Student: The target is a DtxR family transcriptional regulator from Bacteria, a family best known for metal-dependent repressors. The sequence shown may be only one domain of it.
Target sequence: MEKERIEEMLELLWTLRESGRDALDLVIRKSSDENPNEVLEALEKDGLISIEKGKVSLAPGAERRAREIVRRYRLAETLLAQVLELEDREVMDTACKFEHVLSPKVTESICTFLGHPPVCPHGKPIPRGPCCLRAETQMKPLVSRLTDMDVGAEVSIVFIAPVQHQTLDRLGGFGVVPGSILRLHQKKPSFVVQIGETTVALDEEIAREIYVKNV
The starting binder is a minibinder of 70 residues.
Starting binder sequence: HLTPEEKEIAIREIRARDYQKEKLRGILKQGFYDLRNGTGMSEKELLEKAAEKIGRLLDEYEEKMREIRQ

The predicted pose of the binder on its target:
Amino acid sequence: MEKERIEEMLELLWTLRESGRDALDLVIRKSSDENPNEVLEALEKDGLISIEKGKVSLAPGAERRAREIVRRYRLAETLLAQVLELEDREVMDTACKFEHVLSPKVTESICTFLGHPPVCPHGKPIPRGPCCLRAETQMKPLVSRLTDMDVGAEVSIVFIAPVQHQTLDRLGGFGVVPGSILRLHQKKPSFVVQIGETTVALDEEIAREIYVKNV
Amino acid sequence: HLTPEEKEIAIREIRARDYQKEKLRGILKQGFYDLRNGTGMSEKELLEKAAEKIGRLLDEYEEKMREIRQ
């Protein structure tokens, strides 16, 4: 049986369980596989799932595999969304395909590059991996671009890169200066930050040149 | 306050990350274009090739970050 068919079924079982659902009829209905019963039978025969009273559950050995598959998908989705800066459905469909070809090593590298994101672009938790544990014990970057921070972050401006003097003057007028504390409210369709009681919309080009640290 | 050395390290880290992001963007945009328009390669081959390129690029990034942080 093809690896991809097994991985997609395990992913489906995990994601349905996240919403408290495990009914066999629902699993079959939600599956995109041409013959979901064939996959379920193979998984049950190998002891990777159990089916009792019309409910499907992951065995411990399959739970780890399902978790890893979901992690790969959500990291791929996040990489595509952040790097391409597109909300294209075709981009997200591509993430579904990448999940089957990512090695553990590349997956960990993607996670590290992205800064160990806790949630994907659709608000779903990204299962933590070994690199996430190491990051908890390692020093984080001292400074990041504002554009690389998560929505909801409260940050202090460390410095602003050289831009046109008129731009710096306007930013200063809104309180966007080194030492100021801001909260990032929104990244799309534009960057919206709160400084004290003032809310300011920043062009991405300007936001990219504001360098911050977590408070 | 950051010391001058700490600012230099931070700037080098940020620049390395930006460079990496632009290279990843190039790989991903080219891969996306190839998938949409066909290249004579299968979809699986294109995805595997992109994943390999991403992996090598991120290995280089991690080495660069170690050098910056010493």
């Amino acid at each position: 049986m093809e690896k991809e068919r097994i991985e997609e079924m395990l992913e489906l079982l995990w994601t349905l369980r996240e919403s408290g659902r495990d009914a066999l009829d629902l699993v079959i209905r939600k599956s995109s596989d041409e013959n979901p019963n064939e996959v379920l039978e193979a998984l049950e025969k190998d002891g990777l799932i159990s089916i009792e009273k019309g409910k499907v559950s992951l065995a411990p050995g399959a739970e780890r595999r399902a978790r890893e598959i979901v992690r790969r998908y959500r990291l791929a989705e996040t990489l595509l969304a952040q790097v391409l800066e597109l909300e294209d459905r075709e981009v997200m469909d591509t993430a579904c395909k990448f999940e089957h070809v990512l090695s553990p090593k590349v997956t960990e590298s993607i996670c590290t590059f992205l800064g160990h994101p806790p949630v994907c672009p659709h608000g779903k938790p990204i299962p933590r991996g070994p690199c996430c544990l190491r990051a908890e014990t390692q020093m984080k970057p001292l400074v990041s671009r504002l554009t690389d921070m998560d929505v909801g972050a409260e940050v202090s401006i460390v410095f602003i890169a050289p831009v046109q003097h008129q731009t710096l003057d306007r930013l200063g007028g809104f309180g966007v200066v080194p030492g100021s504390i801001l909260r990032l409210h929104q990244k799309k369709p534009s960057f919206v930050v709160q400084i004290g009681e003032t809310t300011v919309a920043l062009d991405e080009e300007i936001a990219r040149e504001i360098y911050v640290k977590n408070v | 306050h950051l010391t001058p050395e700490e600012k230099e390290i931070a700037i080098r880290e940020i620049r390395a990350r930006d460079y990496q992001k632009e290279k990843l963007r190039g790989i991903l945009k080219q891969g996306f274009y190839d998938l949409r328009n066909g290249t004579g390669m299968s979809e699986k081959e294109l995805l595997e090739k992109a994943a390999e390129k991403i992996g090598r690029l991120l290995d280089e990034y991690e080495e660069k970050m170690r050098e910056i942080r010493q």
Which part of the target does it sit on, and how?

Tutor: It sits on a mostly greasy surface built from target helices, with Leu80, Val83, Leu84, Phe98, Ile110 and Phe113 at its heart. Charged target residues surround that patch: Glu90, Lys97, Lys105 and Arg145. The binder lays two helices there. On helix 1, Leu24 and Leu28 cover the greasy residues, Arg17 and Arg25 reach the target's backbone at Phe113 and Val83, and Arg36 pairs with Glu90. On helix 2, Leu47, Leu58 and Tyr61 add nonpolar contact, while Glu43 and Asp59 pair with Lys97 and Lys105. Keep in mind that the structures and the effects on binding all come from a prediction model; they are plausible estimates, and nothing here is measured.

Student: Take a first mutant with two replacements on helix 2, L47F and L58H. How does it fare?

Tutor: The modelled interface deteriorates badly, so the parent sequence stays. Phe47 keeps the contacts with Lys97 and Phe98 and adds Thr94. Leu58 touches Ser109, Ile110 and Phe113, whereas His58 touches only Ser109 and Lys105. A polar ring probably suits that greasy spot less well than leucine, but the two changes come together, so neither can be blamed for certain.

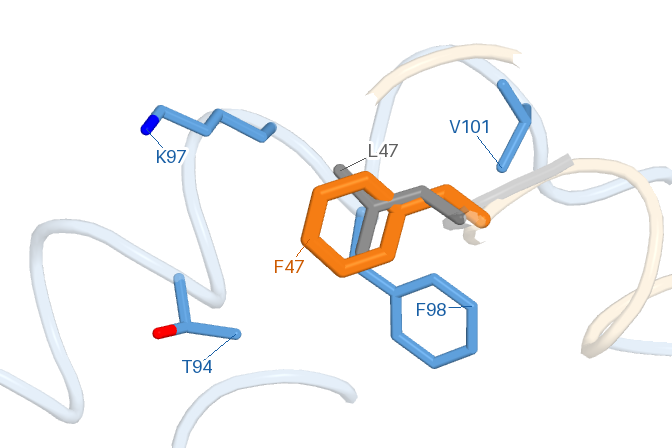
L47F in close-up, with the old side chain in gray, the new one in orange, and target residues Thr94, Lys97, Phe98 and Val101 in blue. Dashes in these pictures mark polar contacts in a single prediction; the text goes by what most predictions agree on, which may be fewer bonds.

Student: Next, E6I, near the start of helix 1.

Tutor: Predicted binding is essentially unchanged, and the replacement is not carried forward. Glu6 rests against the target's Leu142, and Ile6 has no steady contact with the target at all. This position is at the edge of the interface, so it presumably contributes little either way.

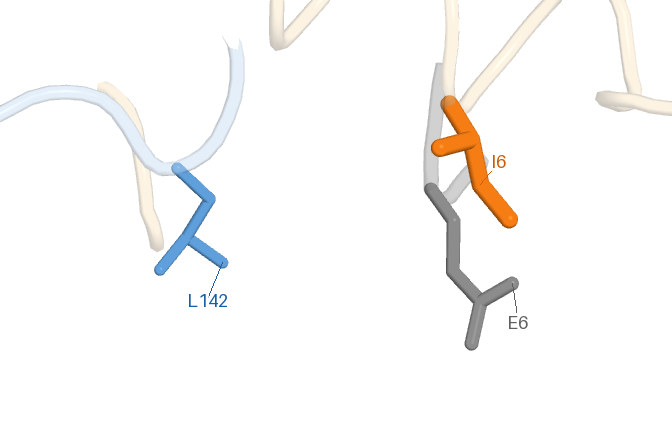
E6I in close-up, with target residue Leu142.

Student: And Y61I, near the end of helix 2?

Tutor: This single replacement sharply reduces predicted binding, and the parent sequence is kept. Tyr61 lies against the target's Phe113, and Ile61 still does. What disappears is on helix 1, where Arg17 and Gln20 lose their contacts with that same phenylalanine. Perhaps an aromatic ring is the better partner for Phe113, and isoleucine has none.

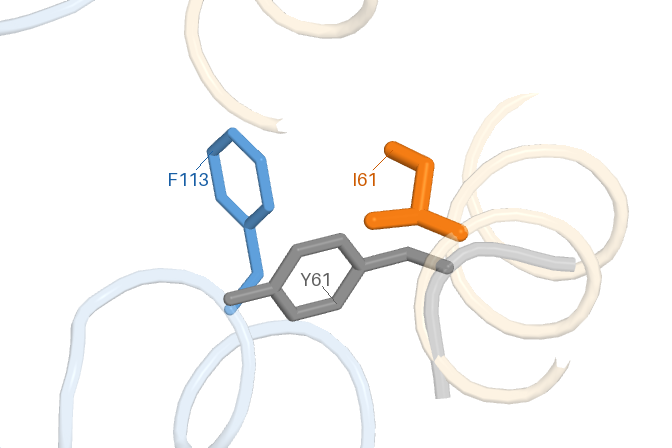
Y61I in close-up, with target residue Phe113.

Student: Now a pair: K21W in the middle of helix 1, and L47A on helix 2.

Tutor: The interface is again predicted to be much worse, and the pair is dropped. Trp21 touches Val83 as well as Phe113, where Lys21 touches only Phe113. Ala47 still reaches Lys97 and Phe98, though with a much smaller side chain. Meanwhile Arg17 lets go of Phe113 and pairs with the target's Asp148. A bulky tryptophan may disturb its neighbours, and alanine may fill too little space, but the mutant cannot say which matters more.

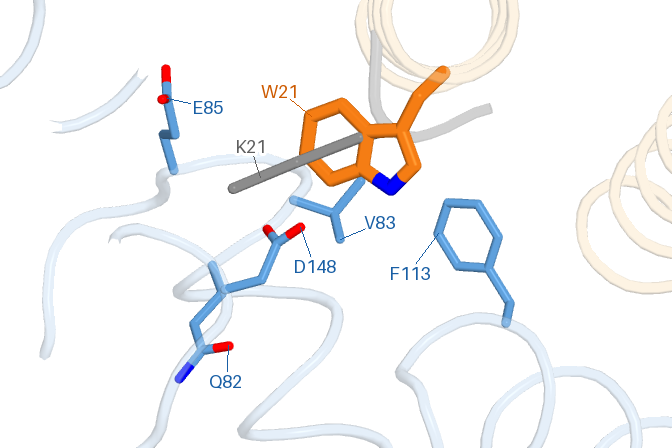
K21W in close-up, with target residues Gln82, Val83, Glu85, Phe113 and Asp148.

Student: What about R36L, at the far end of helix 1?

Tutor: The modelled interface deteriorates, plainly though less severely than in the last mutant, and the parent sequence remains. Arg36 forms a salt bridge with the target's Glu90. Leu36 has no charge to offer and finds no steady contact of its own. Losing that charge pairing is the likely reason.

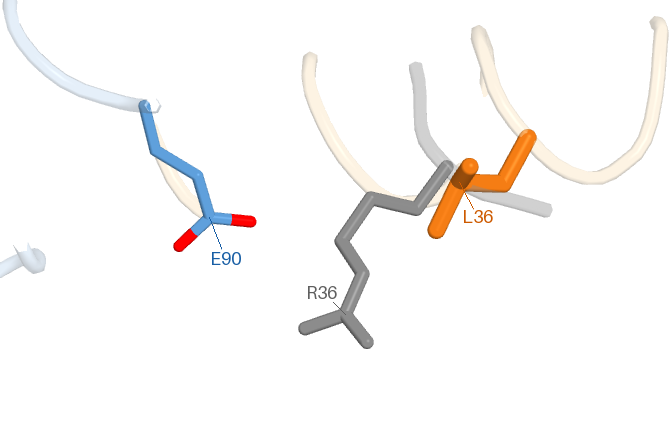
R36L in close-up, with target residue Glu90.

Student: E43L is at the start of helix 2. Does it help or hurt?

Tutor: It hurts a great deal: predicted binding is strongly reduced, and the replacement is discarded. Glu43 packs against the target's Lys97 and forms a salt bridge with it. With Leu43, the model no longer settles on a placement it trusts, so new contacts cannot be read. Leucine is nonpolar and cannot answer the lysine's charge, which may be why.

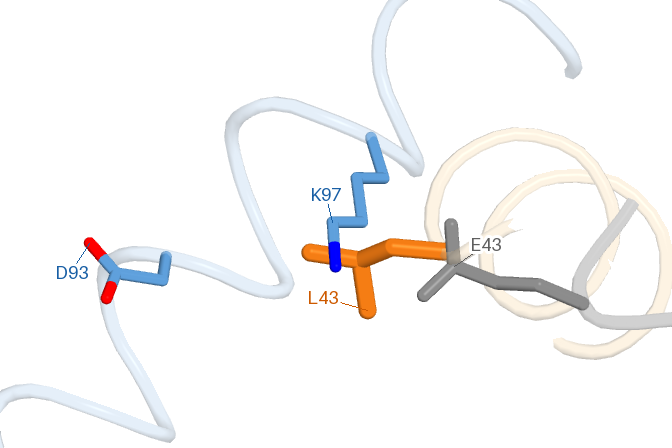
E43L, laid onto the earlier design's pose, with target residues Asp93 and Lys97.

Student: Consider R25I on helix 1 together with Y61V on helix 2.

Tutor: The modelled interface is far poorer, and the parent sequence stands. The side chain of Arg25 hydrogen-bonds to the backbone of Val83 and packs on that residue; Ile25 keeps only the packing. Val61 scarcely meets Phe113, which Tyr61 covers well. Both losses could count, since isoleucine cannot make the hydrogen bond and valine is small and has no ring, but this pair does not separate them.

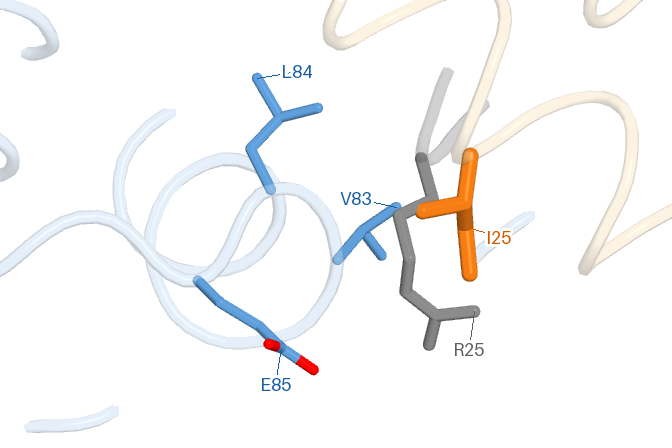
R25I in close-up, with target residues Val83, Leu84 and Glu85.

Student: L47V changes only the middle of helix 2.

Tutor: Predicted binding stays about where it was, so nothing is carried forward. Val47 touches Lys97 and Phe98, just as Leu47 does, and the nearby Ala51 and Ile54 now reach Phe98 too. Valine is a little smaller but still nonpolar, which probably explains why the model tolerates it.

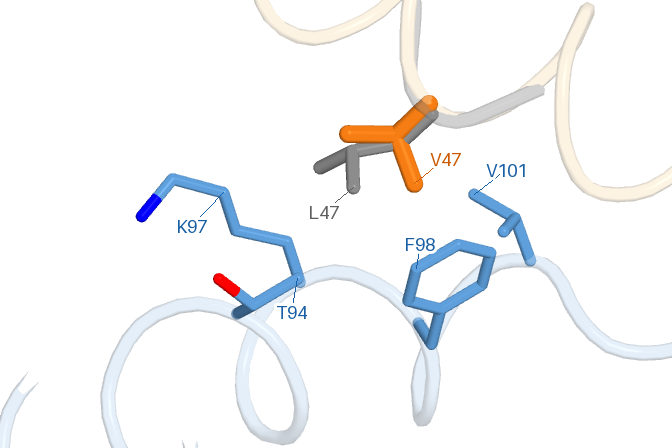
L47V in close-up, with target residues Thr94, Lys97, Phe98 and Val101.

Student: Then F32Y, towards the end of helix 1, paired with L58K on helix 2.

Tutor: This mutant does far worse in the predictions, and the parent sequence is retained. Tyr32 hydrogen-bonds to Glu90 and packs on Leu86, so that side gains contacts. Lys58 pairs with the target's Glu108 and still touches Ser109, but Ile110 and Phe113 lose the cover that Leu58 gives them. A charged side chain in a greasy spot is a plausible cause, though the pairing leaves some doubt.

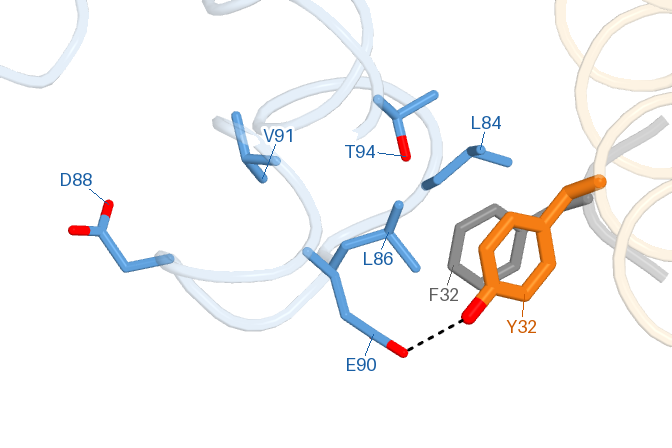
F32Y in close-up, with target residues Leu84, Leu86, Asp88, Glu90, Val91 and Thr94.

Student: Back to position 61, this time with lysine: Y61K.

Tutor: Predicted binding falls steeply, and the replacement is rejected. Lys61 has only a marginal contact with Phe113, and two hydrogen bonds vanish elsewhere: Arg17 to the backbone of Phe113, and Glu62 to Ser109. Lysine is charged and has no ring, so it is likely a poor partner for a phenylalanine.

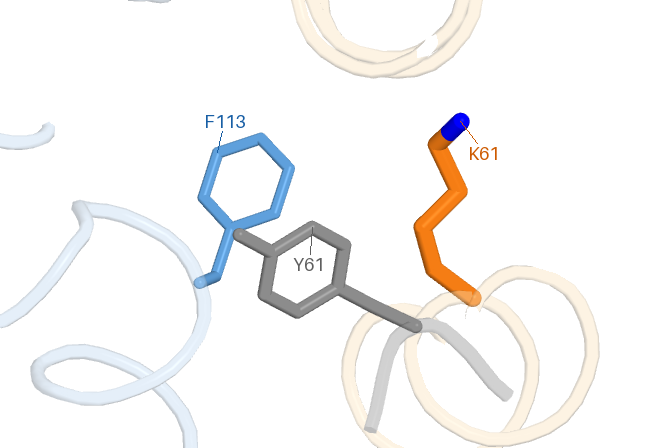
Y61K, with the old binder laid onto the new pose, and target residue Phe113.

Student: Does R25I behave differently on its own?

Tutor: No, the modelled interface still deteriorates severely, and the parent sequence is unchanged. Ile25 packs on Val83 but lacks the hydrogen bond that Arg25 makes to its backbone. Here the replacement stands alone, so the drop belongs to position 25, and the lost hydrogen bond is the likeliest reason.

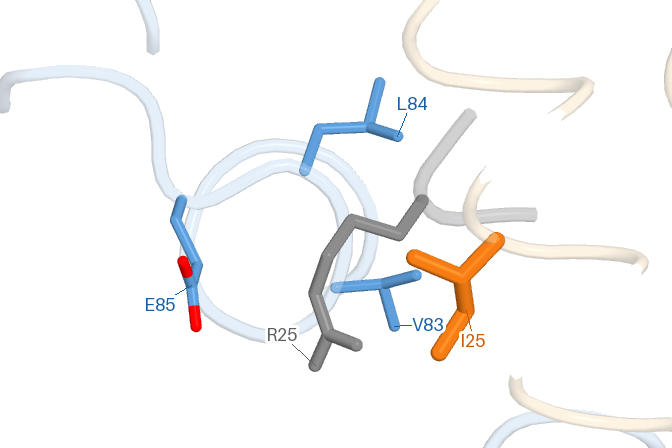
R25I on its own in close-up, with target residues Val83, Leu84 and Glu85.

Student: And E43Q, which keeps the shape of glutamate but removes its charge?

Tutor: Predicted binding is unchanged to within a small margin, and the parent sequence keeps Glu43. Gln43 loses the salt bridge but still packs on Lys97. It seems that a polar side chain of this size is enough here, even without the charge.

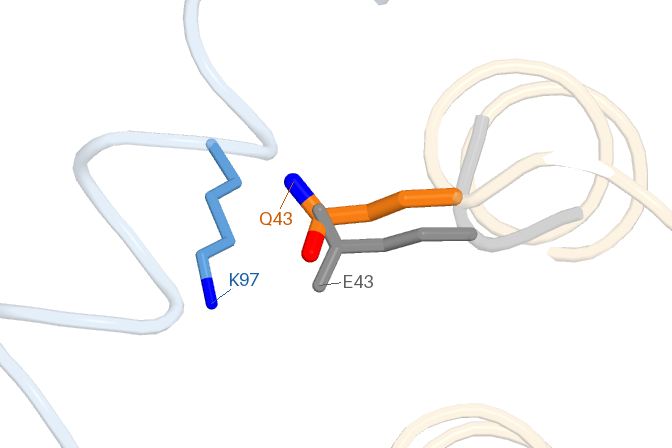
E43Q in close-up, with target residue Lys97.

Student: R17H is a single replacement on helix 1.

Tutor: The modelled interface improves, and R17H joins the parent sequence. His17 does what Arg17 does: its side chain hydrogen-bonds to the backbone of Phe113 and packs on that residue. Small gains appear elsewhere, with Lys21 touching Val83 and Leu47 touching Val101. These contacts do not really explain the improvement.

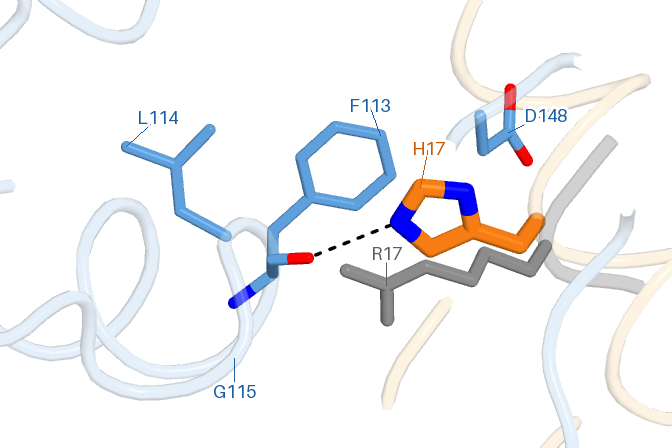
R17H in close-up, with target residues Phe113, Leu114, Gly115 and Asp148.

Student: With His17 in place, try K7L near the start of helix 1 and Q20Y further along it.

Tutor: Predicted binding is unchanged overall, so the parent sequence, with His17, stays as it is. Lys7 packs on the target's Phe159, while Leu7 moves to Val158. Tyr20 makes only slight contact with Phe113, where Gln20 packs on it. Contacts shift around the edge of the interface without a clear net gain.

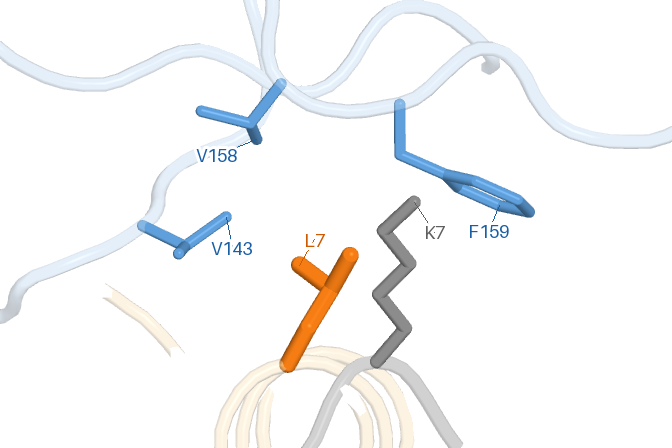
K7L in close-up, with target residues Val143, Val158 and Phe159.

Student: What happens with F32S on helix 1 and Y61V on helix 2?

Tutor: The interface is predicted to be much weaker, and both replacements are left out. Phe32 packs on Leu84, Leu86 and Thr94; Ser32 holds on to nothing steadily. Val61 still touches Phe113 and adds Met139. Serine is probably too small and polar to fill the space left by phenylalanine, but the loss of the tyrosine may contribute as well.

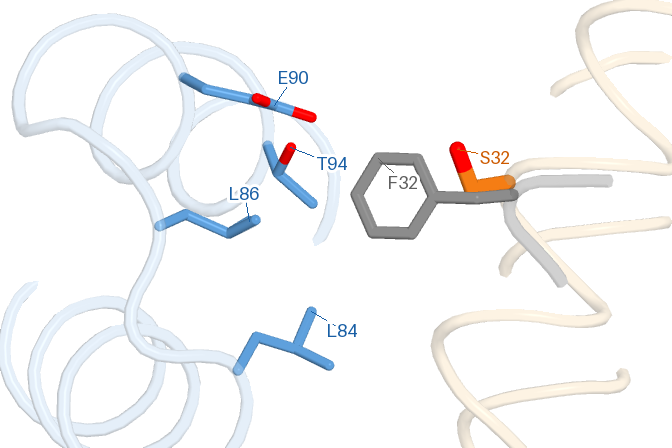
F32S in close-up, with target residues Leu84, Leu86, Glu90 and Thr94.

Student: Two glutamates on helix 2 change next: E43I and E62K.

Tutor: Predicted binding is greatly reduced, and the parent sequence holds. Ile43 packs on Lys97 and Phe98 but gives up the salt bridge with Lys97. Lys62 swaps a hydrogen bond with Ser109 for contact with Gln138. A nonpolar side chain facing Lys97 is a reasonable suspect, although the share of each replacement is unknown.

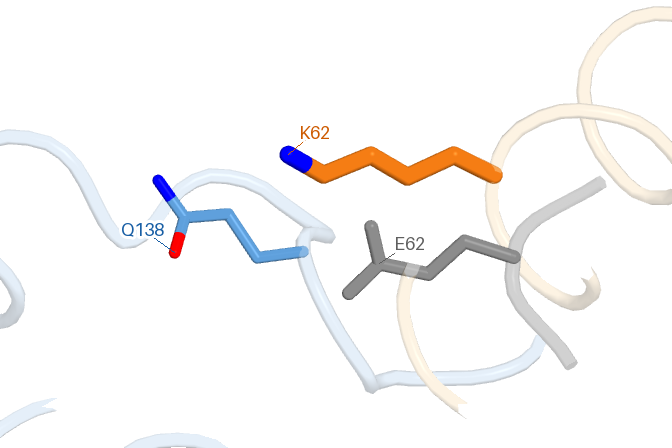
E62K, with the old binder laid onto the new pose, and target residue Gln138.

Student: H17M and L28F both fall on helix 1. Where do they lead?

Tutor: Nowhere in particular: predicted binding is about the same, and the parent sequence keeps His17 and Leu28. Met17 loses the hydrogen bond to the backbone of Phe113 but packs on Phe113, Lys140 and Pro141. Phe28 still covers Leu80, Leu84 and Phe98, though not Val83. Both new side chains are nonpolar and bury themselves readily, which may balance what is lost.

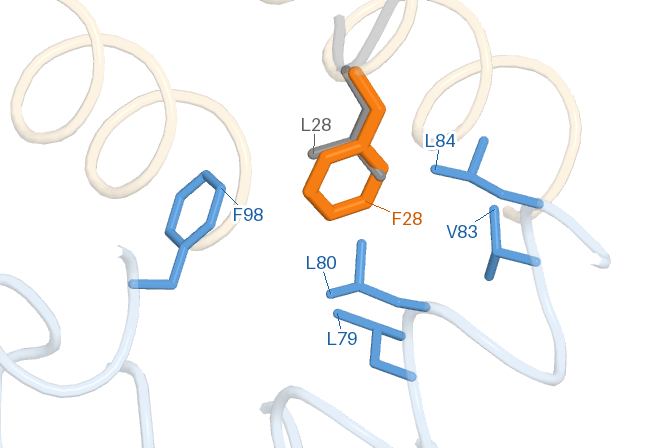
L28F in close-up, with target residues Leu79, Leu80, Val83, Leu84 and Phe98.

Student: Finally, Q20Y on helix 1 with L47F on helix 2.

Tutor: The modelled interface improves, and both replacements enter the parent sequence. Phe47 packs on Thr94, Lys97 and Phe98, whereas Leu47 touches Lys97, Phe98 and Val101. Ile54 also gains contact with Phe98. Tyr20 has only a faint contact with Phe113. The larger aromatic side chain at 47 may fill the greasy surface better, but the pair is not separated, so Tyr20 could have a part in it.

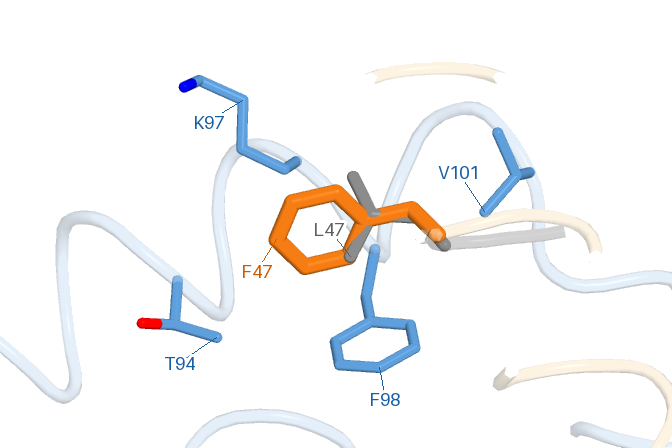
L47F in close-up, with target residues Thr94, Lys97, Phe98 and Val101.

Student: So which sequence is the best overall?

Tutor: It is this last one, which differs from the start by R17H, Q20Y and L47F and has a better predicted interface.
Final binder sequence: HLTPEEKEIAIREIRAHDYYKEKLRGILKQGFYDLRNGTGMSEKELFEKAAEKIGRLLDEYEEKMREIRQ

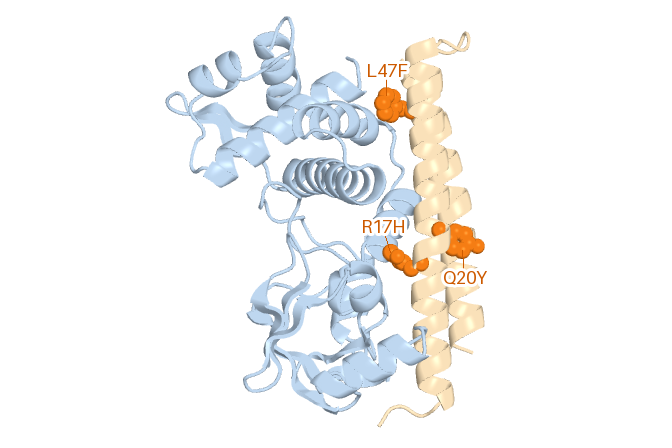
The whole final complex, with the target in pale blue, the binder in pale orange, and the side chains that differ from the start as orange spheres.

Student: What, then, does this target want from a binder?

Tutor: The predictions favor a greasy core with well-placed polar contacts around it. Position 61 wants tyrosine against Phe113: isoleucine and lysine each fail there alone, and valine appears only in failing pairs. Position 25 wants arginine, whose side chain hydrogen-bonds to the backbone of Val83. Position 43 wants a polar side chain facing Lys97; glutamate and glutamine do about equally well, leucine does badly, and isoleucine fails in a pair. Position 36 benefits from a positive charge near Glu90.

Other lessons are less certain. Leucine at 58 and a large aromatic at 32 look important, but their replacements are only tried in pairs. Position 47 accepts leucine or valine, and phenylalanine there is part of the best design, though it also appears in a failing pair. At 17, histidine is favored over arginine for reasons the contacts do not show. Position 6, at the edge, matters little. Above all, the predictions advise against putting polar or charged groups on the greasy patch around Ile110 and Phe113, and against leaving Lys97 or Glu90 facing a nonpolar side chain.